# Nanobody substitutions against a Piscirickettsia salmonis S24 family peptidase

Target, an S24 family peptidase from Piscirickettsia salmonis (possibly a single domain): MRYVWSNAKNVTNKCFATEQKDSSMSPIIPIDSLLIIDPSKEARDGDYILLLVGKNILLRRYLDAGDTKYYELLNPKFDGIKKEMTKKNRILGVTISVELKL

Starting nanobody, numbered sequentially like the target: QVQLQESGGGLVQTGGSLRLSCKASGRISENSTMAWSRQAPGKQREFVASIILRFGYTYYSGSVKGRFTVSRDNAKETVYLQMNDLKPEDSAVYYCAALVSDVDRGRFRVRRYWGRGTQVTVSS

A model of the two together, with the target as the first chain:
């Protein structure tokens, strides 16, 4: 096994790694991509976020249209690509690095 | 160094339950992610479930969602896989994995570790 290093500034001891395990963000972020997540970072428009939907954590693209916030998946094969965020949707962190599996 | 040791596998009838354990030896950060994968003979290893130790957030593959539950102990040194309503297609060697991370001199590091696996056999 090898270490993965991040050049992101202000990396904290709260950051964690997880892996993308479904095709909802394919092909842009493929299955088995290593995700480095910063839970202390505030999401901005266009960020990739780890989002709690129901009891599942999912990787999504965050869109901030001012009064309304959305999340979207990037694989057009899925229904409901873009959805309005509700109070039941919790942002768990912002993706600060993605490492592709080769 | 981290070593992972699975336990709790065995033979069970269809519809039965088993609880697997994975104990980490060595220092494991609570920011680590632990996962279960499985491999049946002649098939590729497939992801089953994961848990982010610090937060307790979980993710399940579609094939086990609603039947399996991953959890952790308070010390965050052991994770469990509770397997309910077992089916013959759940028969496999189950592996524990860890993505262990830390920050070293301002740089984020991740290393993956695998356990040796434990056999689960579900009879008809």
């Amino acid at each position: 096994m090898r270490y993965v290093w991040s050049n992101a500034k202000n990396v904290t001891n709260k950051c964690f790694a997880t892996e993308q395990k479904d095709s909802s963000m394919s092909p842009i972020i493929p299955i088995d991509s290593l995700l480095i997540i910063d839970p202390s970072k505030e999401a901005r428009d266009g960020d990739y976020i780890l989002l709690l939907v129901g009891k599942n954590i999912l990787l999504r693209r965050y869109l901030d249209a001012g009064d309304t916030k959305y999340y979207e998946l990037l694989n057009p094969k899925f229904d409901g690509i873009k959805k309005e965020m509700t109070k039941k949707n919790r942002i768990l962190g912002v993706t600060i690095s993605v490492e592709l599996k080769l | 160094q981290v070593q992972l040791q699975e336990s709790g596998g065995g033979l069970v009838q269809t519809g039965g339950s088993l609880r697997l354990s994975c104990k980490a030896s060595g220092r494991i950060s609570e920011n680590s992610t632990m996962a279960w994968s499985r491999q049946a003979p002649g098939k590729q290893r497939e992801f089953v479930a994961s848990i982010i130790l610090r937060f307790g957030y979980t993710y399940y593959s579609g094939s086990v969602k609603g039947r399996f539950t991953v959890s952790r102990d308070n010390a965050k040194e052991t994770v469990y896989l509770q397997m309910n309503d077992l089916k013959p297609e759940d028969s496999a060697v189950y592996y524990c994995a860890a993505l262990v991370s830390d920050v070293d001199r301002g740089r984020f590091r991740v290393r993956r570790y695998w356990g040796r696996g434990t056999q689960v056999t579900v009879s008809s």

Every structure and outcome here is a computed prediction, and no affinity has been measured.

## Val110Ile

In the binder's CDR3, Val110 forms a backbone hydrogen bond with target Val4 and rests against Ala17 and Leu34. The isoleucine mutant ranks lower than the starting design, which remains the running best. Ile110 reaches target Ile36 but loses the bond to Val4, suggesting that its larger branched side chain fits at the expense of backbone pairing.

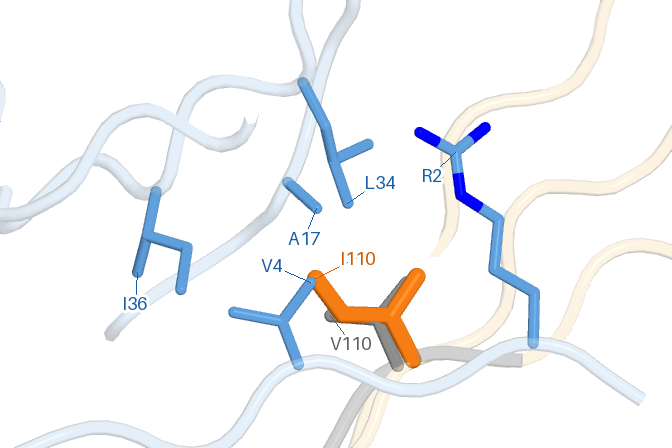
Val110Ile beside target Val4, Ala17, Leu34 and Ile36, with the old side chain gray, the new one orange and target residues blue. Only one of the repeated predictions is pictured each time, with dashes for its possible hydrogen bonds; the text counts only contacts that most of the models share.

## Tyr57Trp

Binder Tyr57, in CDR2, lies against target Ile57 and Leu92 and hydrogen-bonds to Arg90. With tryptophan here, computed binding goes up, and the mutant becomes the running best. Trp57 gives up the Arg90 bond but adds target Phe16 to its hydrophobic neighbors. Covering this nonpolar patch with a broader ring is probably worth more than the polar contact.

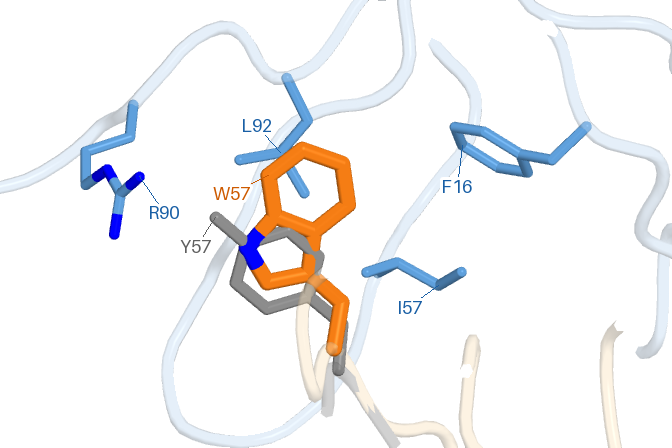
Tyr57Trp with target Phe16, Ile57, Arg90 and Leu92.

## Arg109Trp

Arg109 of CDR3 leans on target Trp5. Its replacement by tryptophan ranks about level with the running best and is not kept. The new ring also meets Trp5, so either side chain seems to offer an adequate surface there.

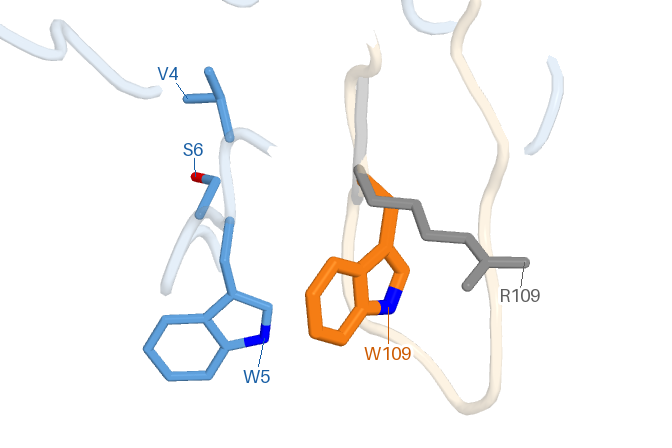
Arg109Trp with target Val4, Trp5 and Ser6.

## Thr33Ser, Ile52Phe and Arg112Lys

Binder Thr33 (CDR1) hydrogen-bonds to the backbone of target Ala17, and Ile52 (CDR2) contacts Phe16. Arg112 (CDR3) pairs its backbone with target Arg2 and forms a salt bridge with Glu19. Together, the three substitutions are predicted to destabilize the complex, and they are dropped.

Lys112 preserves both interactions and Phe52 still meets Phe16, but Ser33 only grazes Ala17. Binder Phe55 also loses target Phe16 and Pro39. The missing hydrogen bond or crowding in CDR2 could be responsible, though the effects cannot be separated.

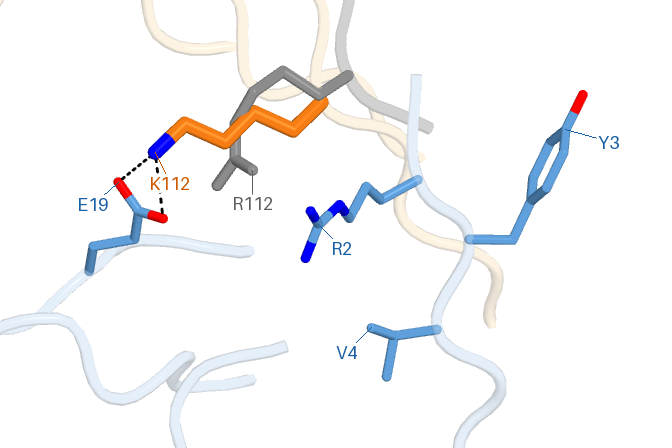
Arg112Lys with target Arg2, Tyr3, Val4 and Glu19.

## Phe108Leu

Phe108 in CDR3 nestles among target Val11, Cys15, Phe16, Ala17 and Ile36, while its backbone bonds to Ser6. Computed binding goes down with leucine, so phenylalanine stays. Leu108 retains the backbone bond but no longer reaches Cys15 or Ala17. In this version of the binder, it apparently fills the hydrophobic pocket less well.

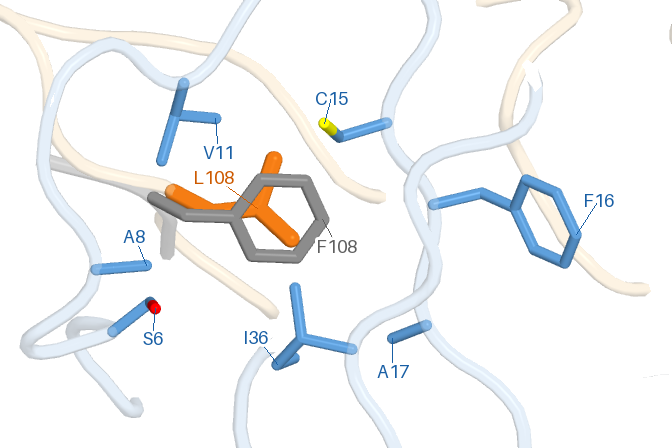
Phe108Leu with target Ser6, Val11, Cys15, Phe16, Ala17 and Ile36.

## Thr33Val

This substitution puts a methyl group in place of the hydroxyl of binder Thr33, which hydrogen-bonds to the target's Ala17 backbone. The mutant ranks lower and is set aside. Val33 touches target Thr18 instead, and binder Thr58 loses its bonds to the backbone of target Lys55 and Ile57. Since valine and threonine are similar in shape, the hydroxyl is probably what matters.

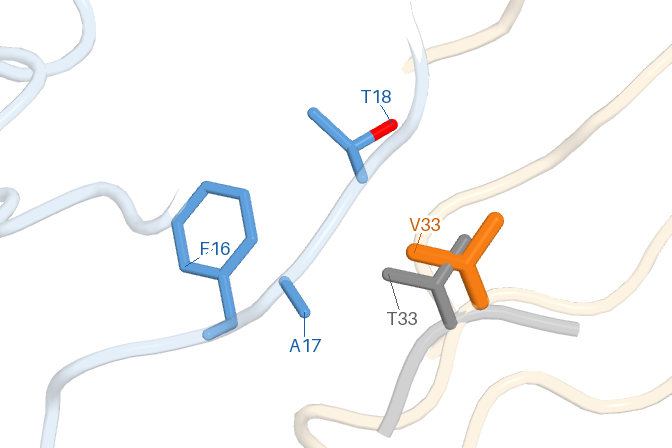
Thr33Val with target Phe16, Ala17 and Thr18.

## Thr33Ser, Leu99Phe and Phe108Ala

Binder Thr33 bonds to target Ala17, Leu99 in CDR3 lies against Thr18 and Glu19, and Phe108 occupies the pocket around Val11 and Ile36. Changing all three sends computed binding sharply down, and the running best stands.

The binder shifts on the target. Ser33 keeps the Ala17 bond this time, and Phe99 contacts Ala17, Glu19 and Leu34, but Ala108 makes only glancing contacts. An emptied pocket is a plausible cause, although the alanine is not tested alone.

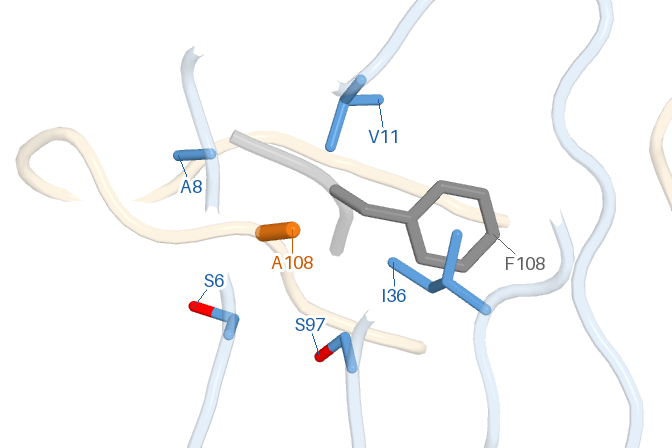
Phe108Ala with target Ser6, Ala8, Val11, Ile36 and Ser97, the old binder superimposed on the new pose.

## Tyr59Asp, Ser101Pro and Tyr113Trp

Tyr59 in CDR2 spreads across target Lys21, Asn56, Ile57 and Leu58 and hydrogen-bonds to Asp22. In CDR3, Ser101 brushes Cys15 and Phe16, while Tyr113 has no consistent partner. This combination ranks below the running best and is discarded.

Asp59 retains only target Ile57, Pro101 makes no lasting contact, and Trp113 picks up Met1. Binder Thr58 and Tyr60 lose their hydrogen bonds to the target. A negative charge near Asp22 may be unfavorable, or proline may strain CDR3.

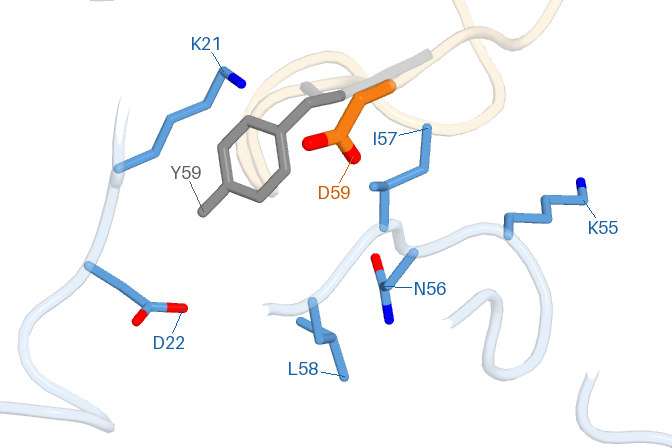
Tyr59Asp with target Lys21, Asp22, Asn56, Ile57 and Leu58.

## Ile52Trp, Gly106Asn and Arg107Lys

Binder Ile52 contacts target Phe16. In CDR3, Gly106 sits lightly against Ala8 and Val11, and Arg107 hydrogen-bonds to Asn7. The mutant is predicted to destabilize the complex severely, so none of its substitutions is carried forward.

Trp52 and Asn106 keep the same neighbors, while Lys107 trades Asn7 for Trp5. Binder Phe55 loses Phe16 and Pro39, as it does in the mutant containing Phe52. This hints that a ring at 52 displaces Phe55, though the CDR3 changes may also contribute.

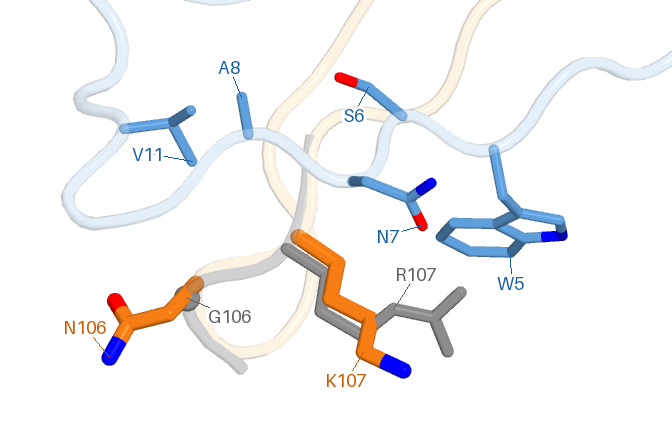
Arg107Lys and Gly106Asn with target Trp5, Ser6, Asn7, Ala8 and Val11.

## Val110Tyr

Binder Val110 still pairs with the backbone of target Val4 and touches Ala17 and Leu34. Tyrosine is predicted to stabilize the complex and joins Trp57 in the running best.

Tyr110 keeps the backbone bond, lies against Val4 and Leu34, and hydrogen-bonds to target Glu99. Binder Leu99 now contacts Ala17 and Leu34 as well. Unlike isoleucine, tyrosine is unbranched next to the backbone, which may let it add surface without upsetting the pairing.

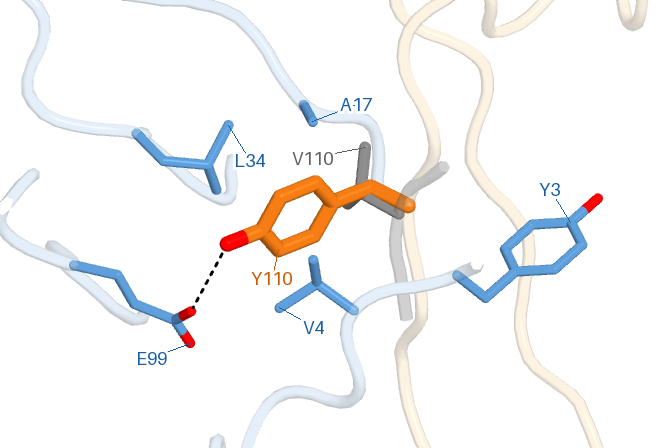
Val110Tyr with target Tyr3, Val4, Ala17, Leu34 and Glu99.

## Tyr59Ala

Binder Tyr59 contacts target Lys21, Asp22, Asn56, Ile57 and Leu58, with a hydrogen bond to Asp22. Cutting it back to alanine leaves computed binding essentially unchanged, and the running best keeps tyrosine. Ala59 touches only Ile57, so the ring's many contacts seem to bring little net benefit. Loss of the ring alone is therefore unlikely to explain the earlier mutant containing Asp59.

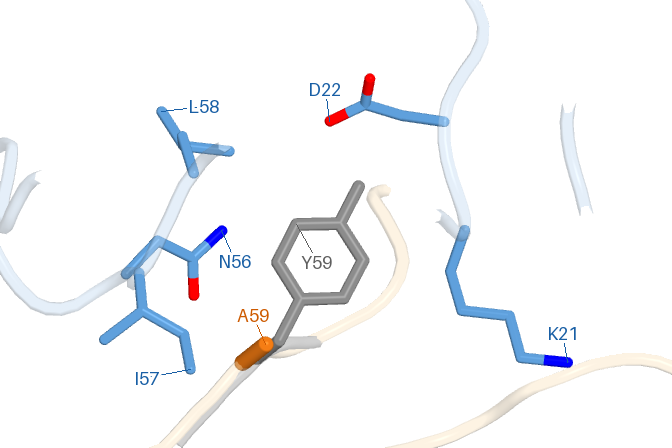
Tyr59Ala with target Lys21, Asp22, Asn56, Ile57 and Leu58.

## Leu99Arg

Binder Leu99 sits against target Ala17, Thr18 and Leu34. The arginine mutant ranks far lower and is rejected. Arg99 gains a salt bridge with Glu19 and keeps Leu34, but leaves Ala17 and Thr18. The ion pair probably cannot repay the lost packing and the cost of bringing a charge into a largely nonpolar site.

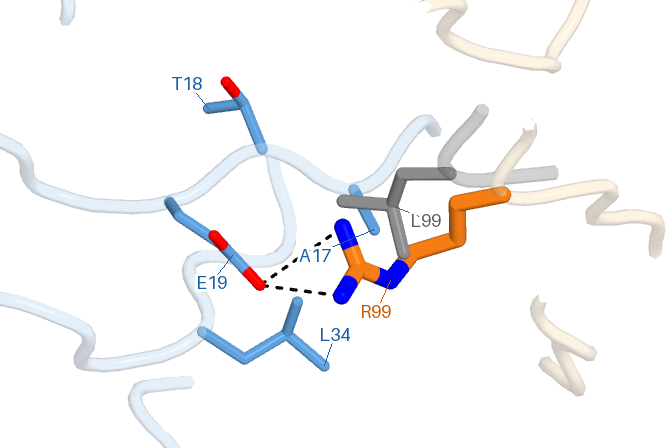
Leu99Arg with target Ala17, Thr18, Glu19 and Leu34.

## Trp57Ile

Binder Trp57 covers target Phe16, Ile57 and Leu92. Computed binding goes down when isoleucine takes its place, so tryptophan is retained. The smaller side chain touches target Leu52, Ile57 and Leu92 but misses Phe16, and binder Thr58 loses its bonds to the target backbone. Tyrosine also misses Phe16, which suggests that tryptophan's advantage lies in spanning the whole patch.

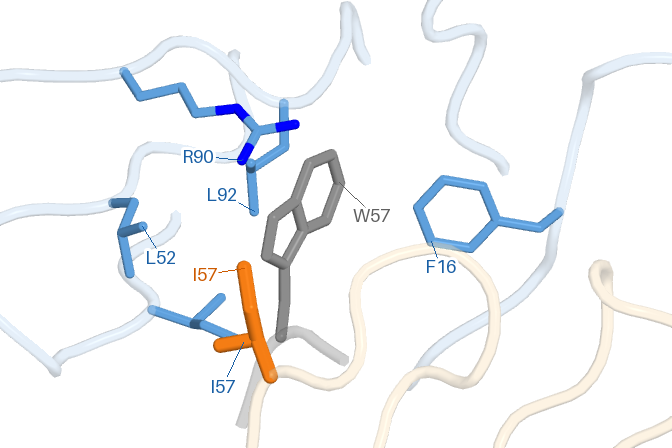
Trp57Ile with target Phe16, Leu52, Ile57, Arg90 and Leu92.

## Tyr110Ile

Binder Tyr110 contacts target Val4 and Leu34 and hydrogen-bonds to both the Val4 backbone and Glu99. Isoleucine is predicted to destabilize the complex greatly, leaving the running best as it is. Ile110 settles against Ala17 and Ile36 with neither hydrogen bond. Both isoleucine mutants at this position lose the Val4 pairing, strengthening the inference that it matters.

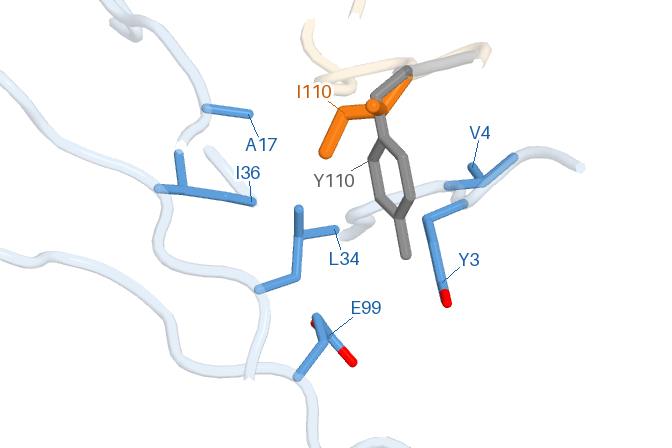
Tyr110Ile with target Tyr3, Val4, Ala17, Leu34, Ile36 and Glu99.

## Ile52Thr

Here binder Ile52 touches both Phe16 and Ile57 of the target. With threonine the design ranks lower, and isoleucine stays. Thr52 reaches only Phe16, and binder Thr58 again loses its bonds to the target backbone. A shorter, more polar side chain is probably a poor bridge between these hydrophobic residues.

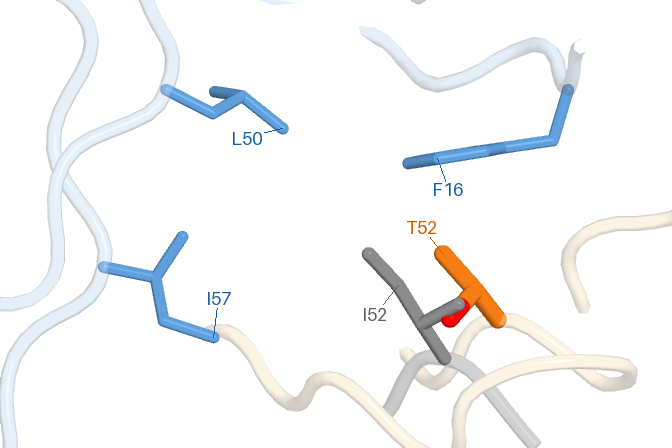
Ile52Thr with target Phe16, Leu50 and Ile57.

## Thr58Ser, Tyr59Ala and Phe108Leu

Binder Thr58, in CDR2, hydrogen-bonds to the backbone of target Lys55 and pairs its own backbone with Ile57. Tyr59 extends toward target Lys21 and Asp22, and Phe108 fills the pocket around Val11 and Ile36. With all three replaced, computed binding goes up, making this the running best.

Ser58 keeps only the Ile57 pairing, and Ala59 touches that same residue. Leu108 contacts Val11, Ala17 and Ile36 and gains further hydrogen bonding to Ser6. In CDR1, Asn31 adds bonds to the backbone of target Cys15 and Ala17, while Tyr110 in CDR3 loses its bond to Glu99.

The binder may be seating more snugly along the target backbone, but no single substitution can take the credit. Alone, Ala59 is neutral and Leu108 is unfavorable in a design that still has Val110, so context appears to matter.

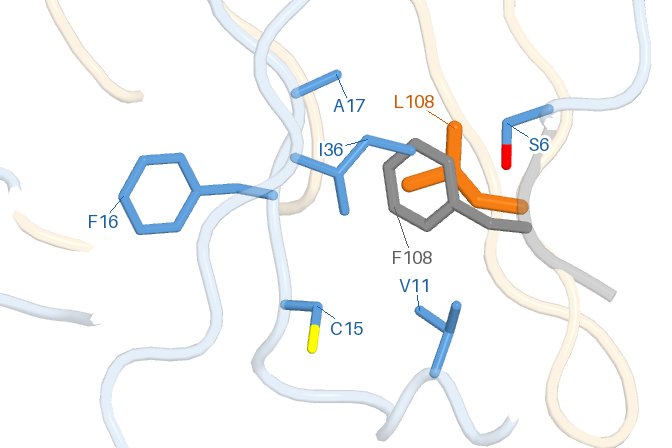
Phe108Leu with target Ser6, Val11, Cys15, Phe16, Ala17 and Ile36.

## The resulting design

The overall best carries Tyr57Trp, Thr58Ser, Tyr59Ala, Phe108Leu and Val110Tyr. It ranks far higher than the starting nanobody, and its interface is predicted with confidence.

Final sequence: QVQLQESGGGLVQTGGSLRLSCKASGRISENSTMAWSRQAPGKQREFVASIILRFGWSAYSGSVKGRFTVSRDNAKETVYLQMNDLKPEDSAVYYCAALVSDVDRGRLRYRRYWGRGTQVTVSS

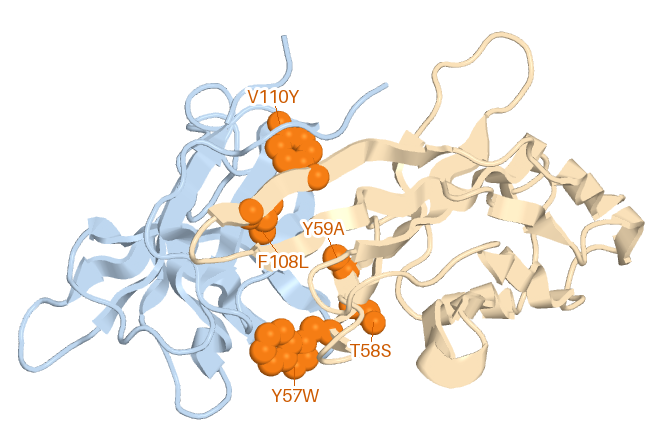
The final complex, with the target pale blue, the binder pale orange and side chains that differ from the start shown as orange spheres.

## What this target wants from a binder

The predictions favor a CDR3 that pairs its backbone with target Val4 and Ser6 through binder positions 110 and 108. Tyrosine is the best residue tried at 110, and its bond to target Glu99 appears dispensable. Position 108 seems to need a sizable hydrophobic side chain for the Val11 and Ile36 pocket, either phenylalanine or, in the final combination, leucine. Leucine suits binder position 99, beside target Ala17 and Leu34.

In CDR2, the predictions favor Trp57 spanning target Phe16, Ile57 and Leu92, with Ile52 and Phe55 alongside and the backbone of residue 58 paired to the target. In CDR1, they favor Thr33 with its hydroxyl bonded to the Ala17 backbone. Binder position 59 tolerates alanine and 109 tolerates tryptophan, while Arg112 retains its salt bridge to target Glu19.

They disfavor isoleucine at binder positions 57 and 110, arginine at 99, valine at 33 and threonine at 52. Aromatic rings at 52, aspartate at 59 and alanine at 108 also warrant caution, although each appears only in combinations that rank lower.